Engineer: The target is a small CPxCG-related zinc finger protein from Desulfovibrionaceae: MADATTIILGGVECDYDPQTKTALVYCANCSERNEVEVWLSEDGLAEYAGFVCEKCGYFNTPEG

The starting antibody Fv, numbered sequentially along each chain, is: VH: QVQLQQSGAEVKKPGESLKISCEASGYDLTNLRIGWVRQMPGKGLEWMGIIKPALGAKRYSPPFQGQVTITADRSITTAYLEWSSLKASDTAMYYCARVVFDYDEPAMDPWGQGTLVTVSS VL: DIQMTQSPDSLAVSLGERATINCESSQTLLSSHQGLLFLAWYQQKPGQPPKLLISWGSKRASGVPDRFSGSGSGTSFTLTISSLQAEDVAVYYCQQTLQLPFTFGQGTRLEIK

The predicted pose of the binder on its target:
Amino acid sequence: MADATTIILGGVECDYDPQTKTALVYCANCSERNEVEVWLSEDGLAEYAGFVCEKCGYFNTPEG
Amino acid sequence: QVQLQQSGAEVKKPGESLKISCEASGYDLTNLRIGWVRQMPGKGLEWMGIIKPALGAKRYSPPFQGQVTITADRSITTAYLEWSSLKASDTAMYYCARVVFDYDEPAMDPWGQGTLVTVSS
Amino acid sequence: DIQMTQSPDSLAVSLGERATINCESSQTLLSSHQGLLFLAWYQQKPGQPPKLLISWGSKRASGVPDRFSGSGSGTSFTLTISSLQAEDVAVYYCQQTLQLPFTFGQGTRLEIK
């Protein structure tokens, strides 16, 4: 079974699922957890395009 | 200003390999992201995928996953699109473009000039 | 993935008249809390790469004439050319810029009637 791991996004450690390439990221406005698609370098550095929080509609970016 | 220069047109046969390039020049390329877009003859624009050359991080659109390989050389800030075995259906114009997302006016601008790939038996 | 559908597939409009191109997304492109609309428009003239016209649903890119305007709500978007010029003959594409893959509409071909 593939194990859950963690990655660093914007200086914050996030739960990461390598099968789906998604991370659990907390909304900066309402703290709801969101599943966010990420992409990784060979060195394990991560990036994502931002997301609209499913609960409050706030747009979140990797840089704040 | 970022500028994107693509490699020249290619005429190939089915089963051959190919690697085309998109070289970036200009200022502050550390955060540059390059997207690849396919346009088949007479058809619309298709998002293929994206790469950040400084990191090598990449993501494909599902139809292109496993069909083509996106790579980069961070030392010369160049993205590549590679086929291990071309098909006639790969005949298309291939564009690269700078991709901006987040608060910096998300869009694709500028675009490379395009690379025409023709695959015929 | 977010699907983008344009209408019409083609249209012909007389010089100096208004042209309207529609785009619909399969899910909202609006950040309701901040009022951000993740929609871009591109113009592609024959033999040229696409050119950015509009970002944020309504913001004209540098050098784009003010006869081009964009508007929209959540899932429905419009590109309007208020007074069509000969140089506006092109194919127009909408693109969602909210989440990967950043999908395009199928394109709308605009001609002079």
């Amino acid at each position: 079974m593939a194990d859950a791991t963690t990655i660093i996004l914007g200086g914050v450690e996030c739960d990461y699922d390598p099968q789906t390439k998604t991370a659990l990221v907390y909304c900066a406005n309402c703290s709801e957890r969101n599943e966010v698609e990420v992409w990784l370098s060979e060195d394990g550095l991560a990036e994502y395009a931002g997301f609209v929080c499913e609960k409050c509609g706030y747009f979140n970016t990797p840089e704040g | 200003q970022v500028q994107l220069q693509q490699s020249g047109a290619e005429v190939k046969k089915p089963g051959e390999s190919l690697k085309i390039s998109c070289e970036a020049s200009g200022y502050d390329l550390t955060n540059l992201r390059i997207g690849w877009v396919r346009q088949m003859p007479g058809k619309g624009l298709e998002w293929m995928g994206i790469i950040k050359p400084a990191l090598g991080a990449k993501r494909y659109s599902p139809p292109f996953q496993g069909q083509v390989t996106i790579t980069a050389d961070r030392s010369i800030t160049t993205a590549y699109l590679e086929w291990s075995s071309l098909k006639a259906s790969d005949t298309a114009m291939y564009y690269c473009a700078r991709v901006v997302f987040d608060y910096d006016e998300p869009a694709m601008d500028p675009w490379g000039q395009g690379t025409l790939v023709t695959v015929s038996s | 993935d977010i699907q983008m559908t344009q209408s019409p597939d083609s249209l012909a409009v007389s010089l100096g008249e208004r042209a309207t191109i529609n785009c619909e997304s399969s899910q909202t492109l609006l950040s309701s809390h901040q009022g951000l609309l993740f929609l871009a428009w591109y113009q592609q003239k024959p033999g040229q790469p696409p050119k950015l016209l509009i970002s944020w649903g309504s913001k004209r890119a540098s050098g784009v004439p003010d006869r081009f305007s964009g508007s929209g709500s959540g899932t429905s978007f419009t590109l309007t050319i208020s007074s069509l010029q000969a140089e506006d003959v092109a194919v127009y594409y909408c693109q969602q810029t909210l989440q990967l893959p950043f999908t395009f509409g199928q394109g709308t071909r605009l001609e002079i009637k």

Analyst: All structures and binding outcomes here are computed predictions, not measurements.

Engineer: The first trial changes heavy-chain A to G at position 57 and K to L at 58, and light-chain S to G at 31. How does it stack up against the start?

Analyst: Behind it in predicted binding. The glycines add flexibility to CDR-H2 and CDR-L1, and the leucine removes a charge. Neither design docks convincingly, so contacts cannot explain the drop, and the start remains the running best.

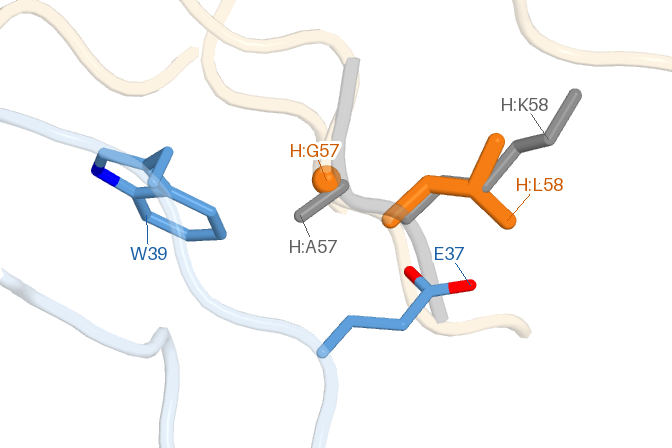
Heavy-chain A to G at 57 and K to L at 58 near target E37 and W39, with the old binder overlaid on the new pose, old side chains gray, new ones orange and target residues blue. The close-ups each come from a single predicted structure, whose polar contacts are dashed; the description keeps to bonds found in a majority of the models.

Engineer: How do heavy-chain R to M at position 33 and light-chain L to F at 100 change binding?

Analyst: They erode predicted binding. Removing a positive charge from CDR-H1 may suit this acidic target poorly, but the placement is still uncertain, and the bulkier CDR-L3 residue could also matter.

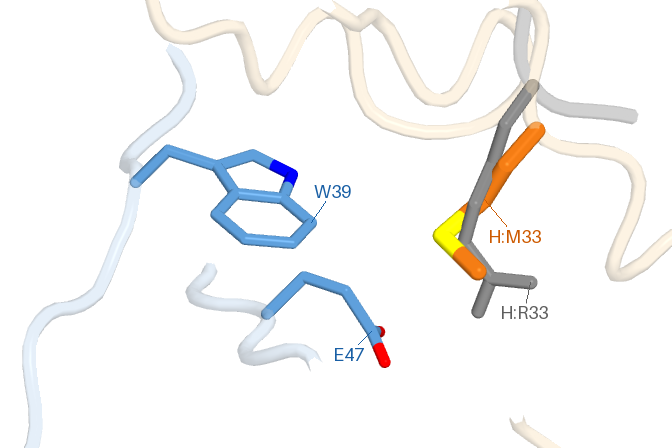
Heavy-chain R to M at 33, with target W39 and E47.

Engineer: Would you expect heavy-chain A to R at position 57 and D to Y at 102, with light-chain L to M at 30, to loosen the hold?

Analyst: Yes, the modelled hold loosens. Despite added positive charge and an aromatic ring, no reliable interface emerges to show why.

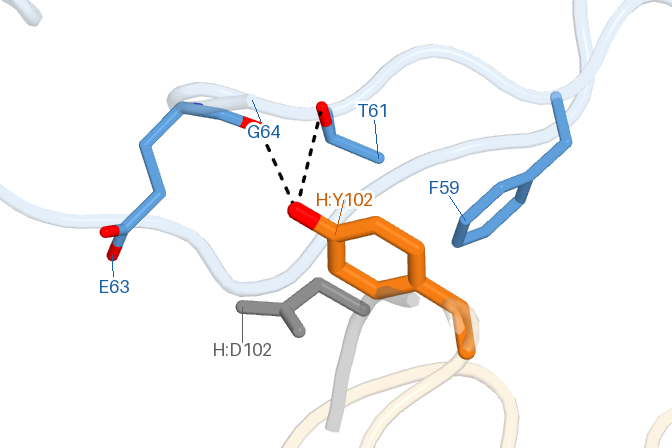
Heavy-chain D to Y at 102, with target F59, T61 and E63.

Engineer: Where do heavy-chain L to R at position 55 and G to N at 56, with light-chain Q to M at 34, place the design?

Analyst: Behind the running best in the predictions. CDR-H2 loses a hydrophobic side chain and a flexible glycine, and CDR-L1 loses an amide. The docking is too uncertain to assign a cause.

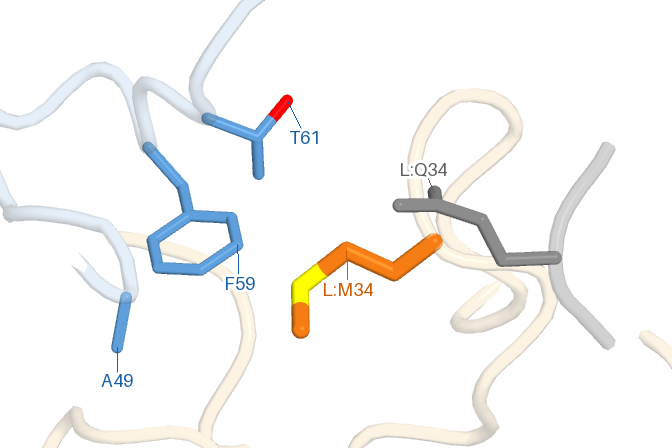
Light-chain Q to M at 34 near target A49, F59 and T61, with the old binder overlaid on the new pose.

Engineer: What do heavy-chain D to F at position 102 and Y to L at 103, with light-chain L to P at 36, do to binding?

Analyst: They weaken predicted binding. CDR-H3 becomes greasier and proline constrains CDR-L1, again without a trustworthy pose to interpret.

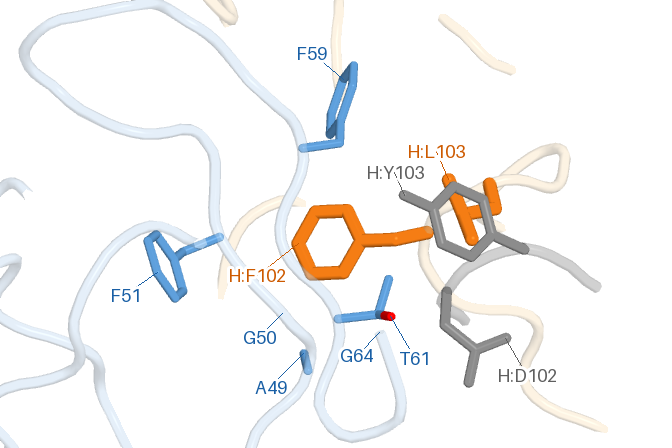
Heavy-chain D to F at 102 and Y to L at 103, with target A49, F59 and T61.

Engineer: Would light-chain S to T at position 32 and L to A at 36 loosen the hold?

Analyst: No, the predicted hold is about unchanged. These CDR-L1 mutations add a methyl group and trim a leucine, but the placement stays unresolved. The start is still the running best.

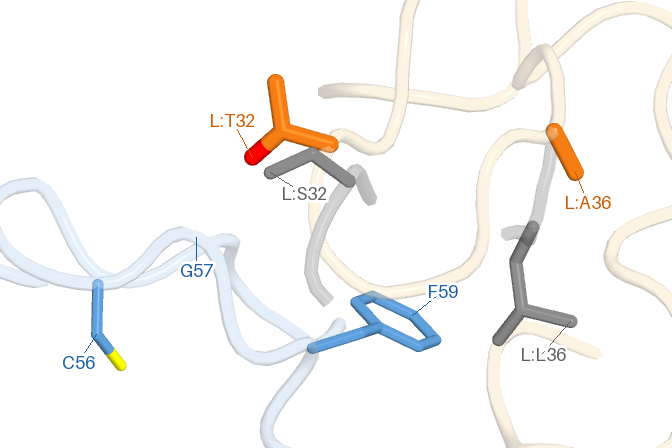
Light-chain S to T at 32 and L to A at 36, with target C56, G57 and F59.

Engineer: How do heavy-chain L to Y at position 55 and light-chain L to Y at 98 compare with the running best?

Analyst: They come out ahead in predicted binding, and both carry forward. A credible pose now appears. Heavy-chain Y55 in CDR-H2 rests against target L45 and A46, while light-chain Y98 in CDR-L3 meets target V52. The broad rings plausibly cover these hydrophobic strand residues well, though their contributions cannot be separated.

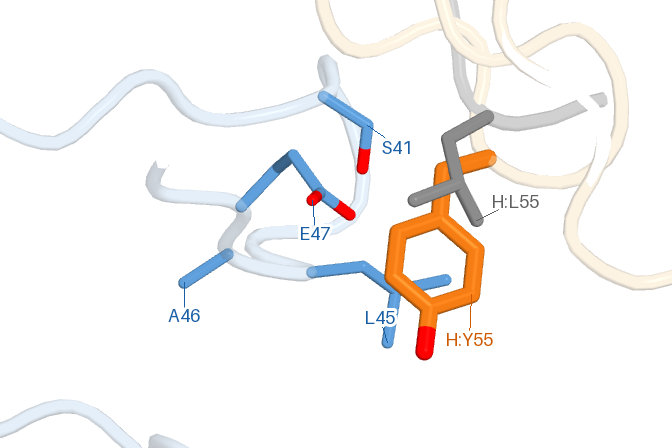
Heavy-chain L to Y at 55, with target S41, L45, A46 and E47.

Engineer: What is the effect of heavy-chain R to Q at position 59, with light-chain L to F at 30 and S to L at 31?

Analyst: Predicted binding falls sharply, and the defined pose is lost. In the running best, heavy-chain R59 forms a salt bridge with target E37 and lies against W39. Light-chain S31 hydrogen-bonds to the target's G57 backbone, and light-chain L30 grazes target V52. Glutamine lacks the charge and leucine lacks the hydroxyl, so either loss could contribute.

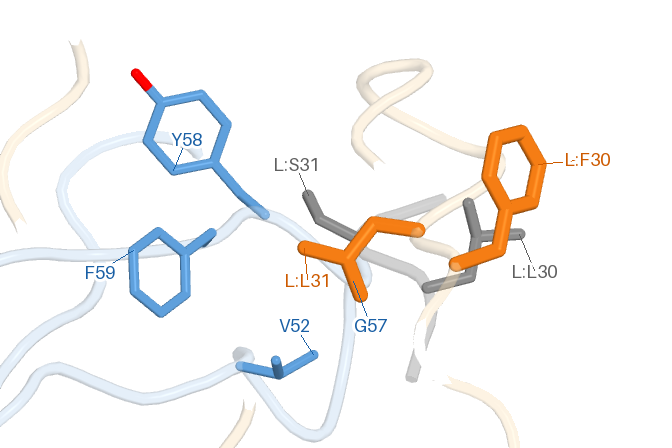
Light-chain S to L at 31 and L to F at 30, with target V52, G57, Y58 and F59.

Engineer: Would you expect heavy-chain Y to M at position 55 and K to I at 58 to loosen the hold?

Analyst: No, the modelled hold is much the same, so the running best stays. Methionine covers target L45 and A46 as tyrosine does, suggesting that a ring is not essential there. Heavy-chain K58 only brushes target W39, and isoleucine just skims W39 and L40.

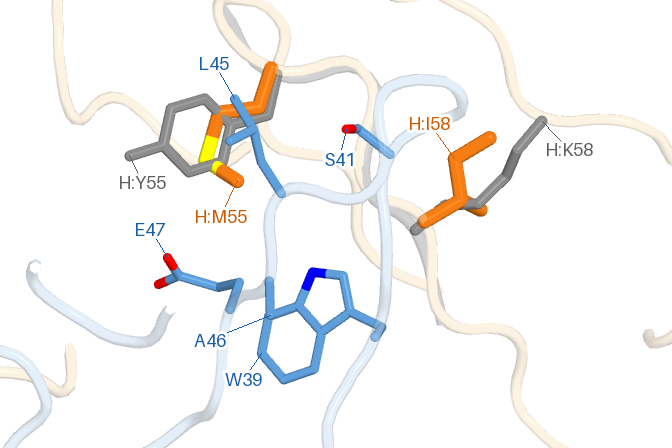
Heavy-chain Y to M at 55 and K to I at 58, with target W39, L45 and A46.

Engineer: How does heavy-chain R to H at position 59, with light-chain L to H at 36 and L to V at 100, stack up?

Analyst: Ahead in the predictions, making it the running best. Heavy-chain H59 replaces the salt bridge to target E37 with a hydrogen bond and stays against W39. Light-chain V100 keeps target W39 but releases A49, which light-chain F102 picks up. Light-chain position 36 makes no lasting contact either way.

The hydrogen bond to target G57 shifts from light-chain S31 to the backbone of light-chain S32, and heavy-chain Y103 loses its firm contact with target T61. The gain may reflect this resettling, but no single mutation earns the credit.

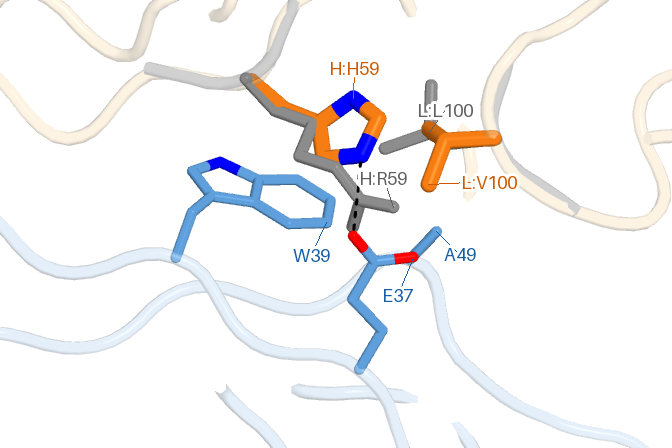
Heavy-chain R to H at 59 and light-chain L to V at 100, with target E37, W39 and A49.

Engineer: How do heavy-chain R to K at position 33 and A to K at 57, with light-chain F to L at 38, change binding?

Analyst: They erode predicted binding severely, leaving no dependable pose. In the running best, heavy-chain R33 forms salt bridges with target E47 and E63, heavy-chain A57 nestles among target W39, L40, S41 and E47, and light-chain F38 leans on target F59. Lysine may crowd the alanine's space or fail to match arginine's reach, but neither explanation is isolated.

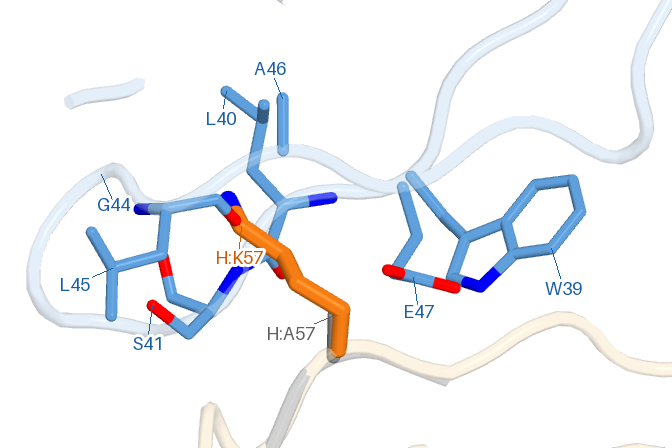
Heavy-chain A to K at 57 near target W39, L40, S41 and E47, with the variant overlaid on the earlier design's pose.

Engineer: Would heavy-chain N to H at position 31 and light-chain F to K at 38 loosen the hold?

Analyst: Yes, the predicted hold loosens greatly, and the docking becomes uncertain. Heavy-chain N31 only grazes target E63, so the likelier cause is replacing the light-chain ring against target F59 with a charged side chain.

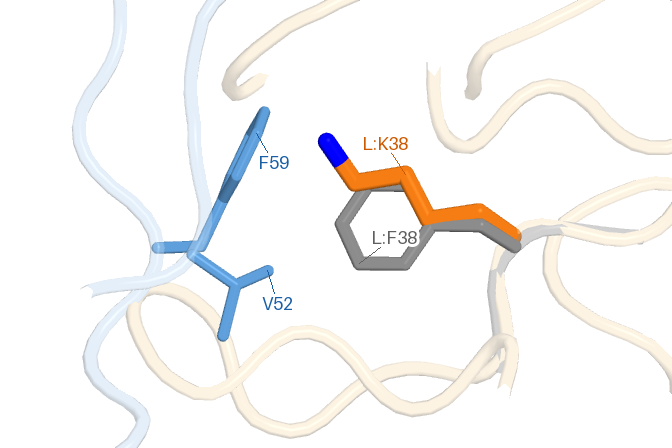
Light-chain F to K at 38 near target V52 and F59, with the variant overlaid on the earlier design's pose.

Engineer: Where do heavy-chain H to R at position 59 and Y to P at 103 leave the design?

Analyst: Behind the running best in predicted binding. Arginine restores the salt bridge to target E37 and keeps W39, but proline gives up the tyrosine's faint contact with target T61. Light-chain S31, S32 and F102 also lose their contacts with target V52, G57 and A49, respectively. Proline may reshape CDR-H3 and shift the fit.

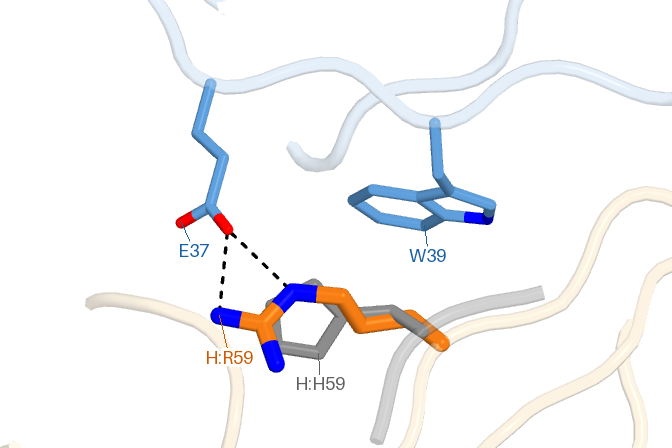
Heavy-chain H to R at 59, with target E37 and W39.

Engineer: What do heavy-chain H to R at position 59 and D to P at 104, with light-chain F to L at 38, do to binding?

Analyst: They boost predicted binding greatly, and this becomes the running best. Heavy-chain R59 again trades histidine's hydrogen bond for a salt bridge with target E37, and light-chain L38 keeps the contact with target F59. Heavy-chain position 104 has no persistent contact before or after, yet nearby heavy-chain F101 gains target W39 and Y48, and heavy-chain D102 hydrogen-bonds to target T61. Light-chain S31 and F102 let go of target V52 and A49.

Proline may brace CDR-H3 while removing a negative charge near an acidic target. That is an inference, since the mutations come together and the other two also appear in weaker variants.

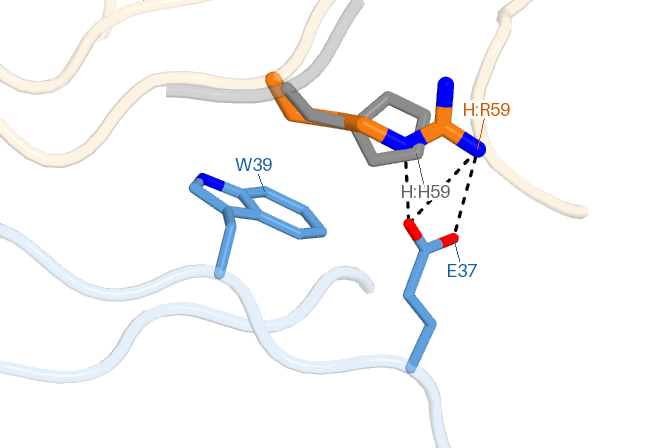
Heavy-chain H to R at 59 in this combination, with target E37 and W39.

Engineer: Would you expect light-chain W to Y at position 56 and V to Y at 100 to loosen the hold?

Analyst: Yes, the modelled hold loosens. Light-chain W56 in CDR-L2 sits against target F59, which the smaller tyrosine scarcely reaches. Light-chain Y100 loses the valine's contact with target W39, perhaps because it is too bulky to fit there.

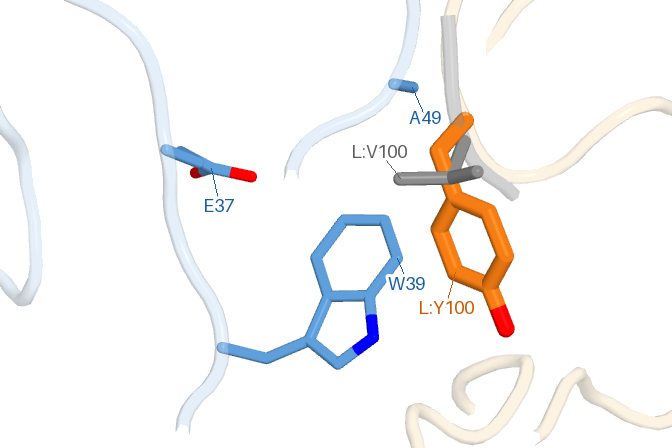
Light-chain V to Y at 100, with target E37, W39 and A49.

Engineer: Which design is best overall?

Analyst: The one with heavy-chain Y55 and P104 and light-chain H36, L38, Y98 and V100, with heavy-chain R59 restored. It is predicted to bind far better than the start, through a confidently modelled interface: VH: QVQLQQSGAEVKKPGESLKISCEASGYDLTNLRIGWVRQMPGKGLEWMGIIKPAYGAKRYSPPFQGQVTITADRSITTAYLEWSSLKASDTAMYYCARVVFDYPEPAMDPWGQGTLVTVSS VL: DIQMTQSPDSLAVSLGERATINCESSQTLLSSHQGHLLLAWYQQKPGQPPKLLISWGSKRASGVPDRFSGSGSGTSFTLTISSLQAEDVAVYYCQQTYQVPFTFGQGTRLEIK

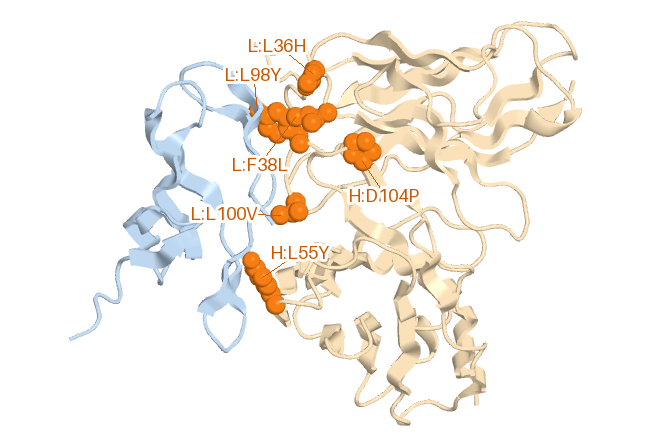
The whole final complex, with the target pale blue, the binder pale orange and side chains that differ from the start as orange spheres.

Engineer: What does this target want from a binder?

Analyst: The predictions favor hydrophobic cover for its aromatic strand residues. Target W39 takes heavy-chain I50 and F101 and a compact aliphatic residue at light-chain 100. Target F59 takes heavy-chain P106, light-chain W56 and a nonpolar residue at light-chain 38. Tyrosine or methionine at heavy-chain 55 covers target L45 and A46, and light-chain Y98 covers target V52.

They also favor polar partners: heavy-chain R33 and K52 for target E47, arginine or histidine at heavy-chain 59 for target E37, and heavy-chain D102 for target T61. Light-chain S31 through Q34 hydrogen-bond along the target backbone at G57 and F59, while proline at heavy-chain 104 may help shape CDR-H3.

With the caveat that every trial combines mutations, the predictions argue against long side chains at heavy-chain 57, replacing heavy-chain R33, proline at heavy-chain 103, charge at light-chain 38 and aromatic bulk at light-chain 100.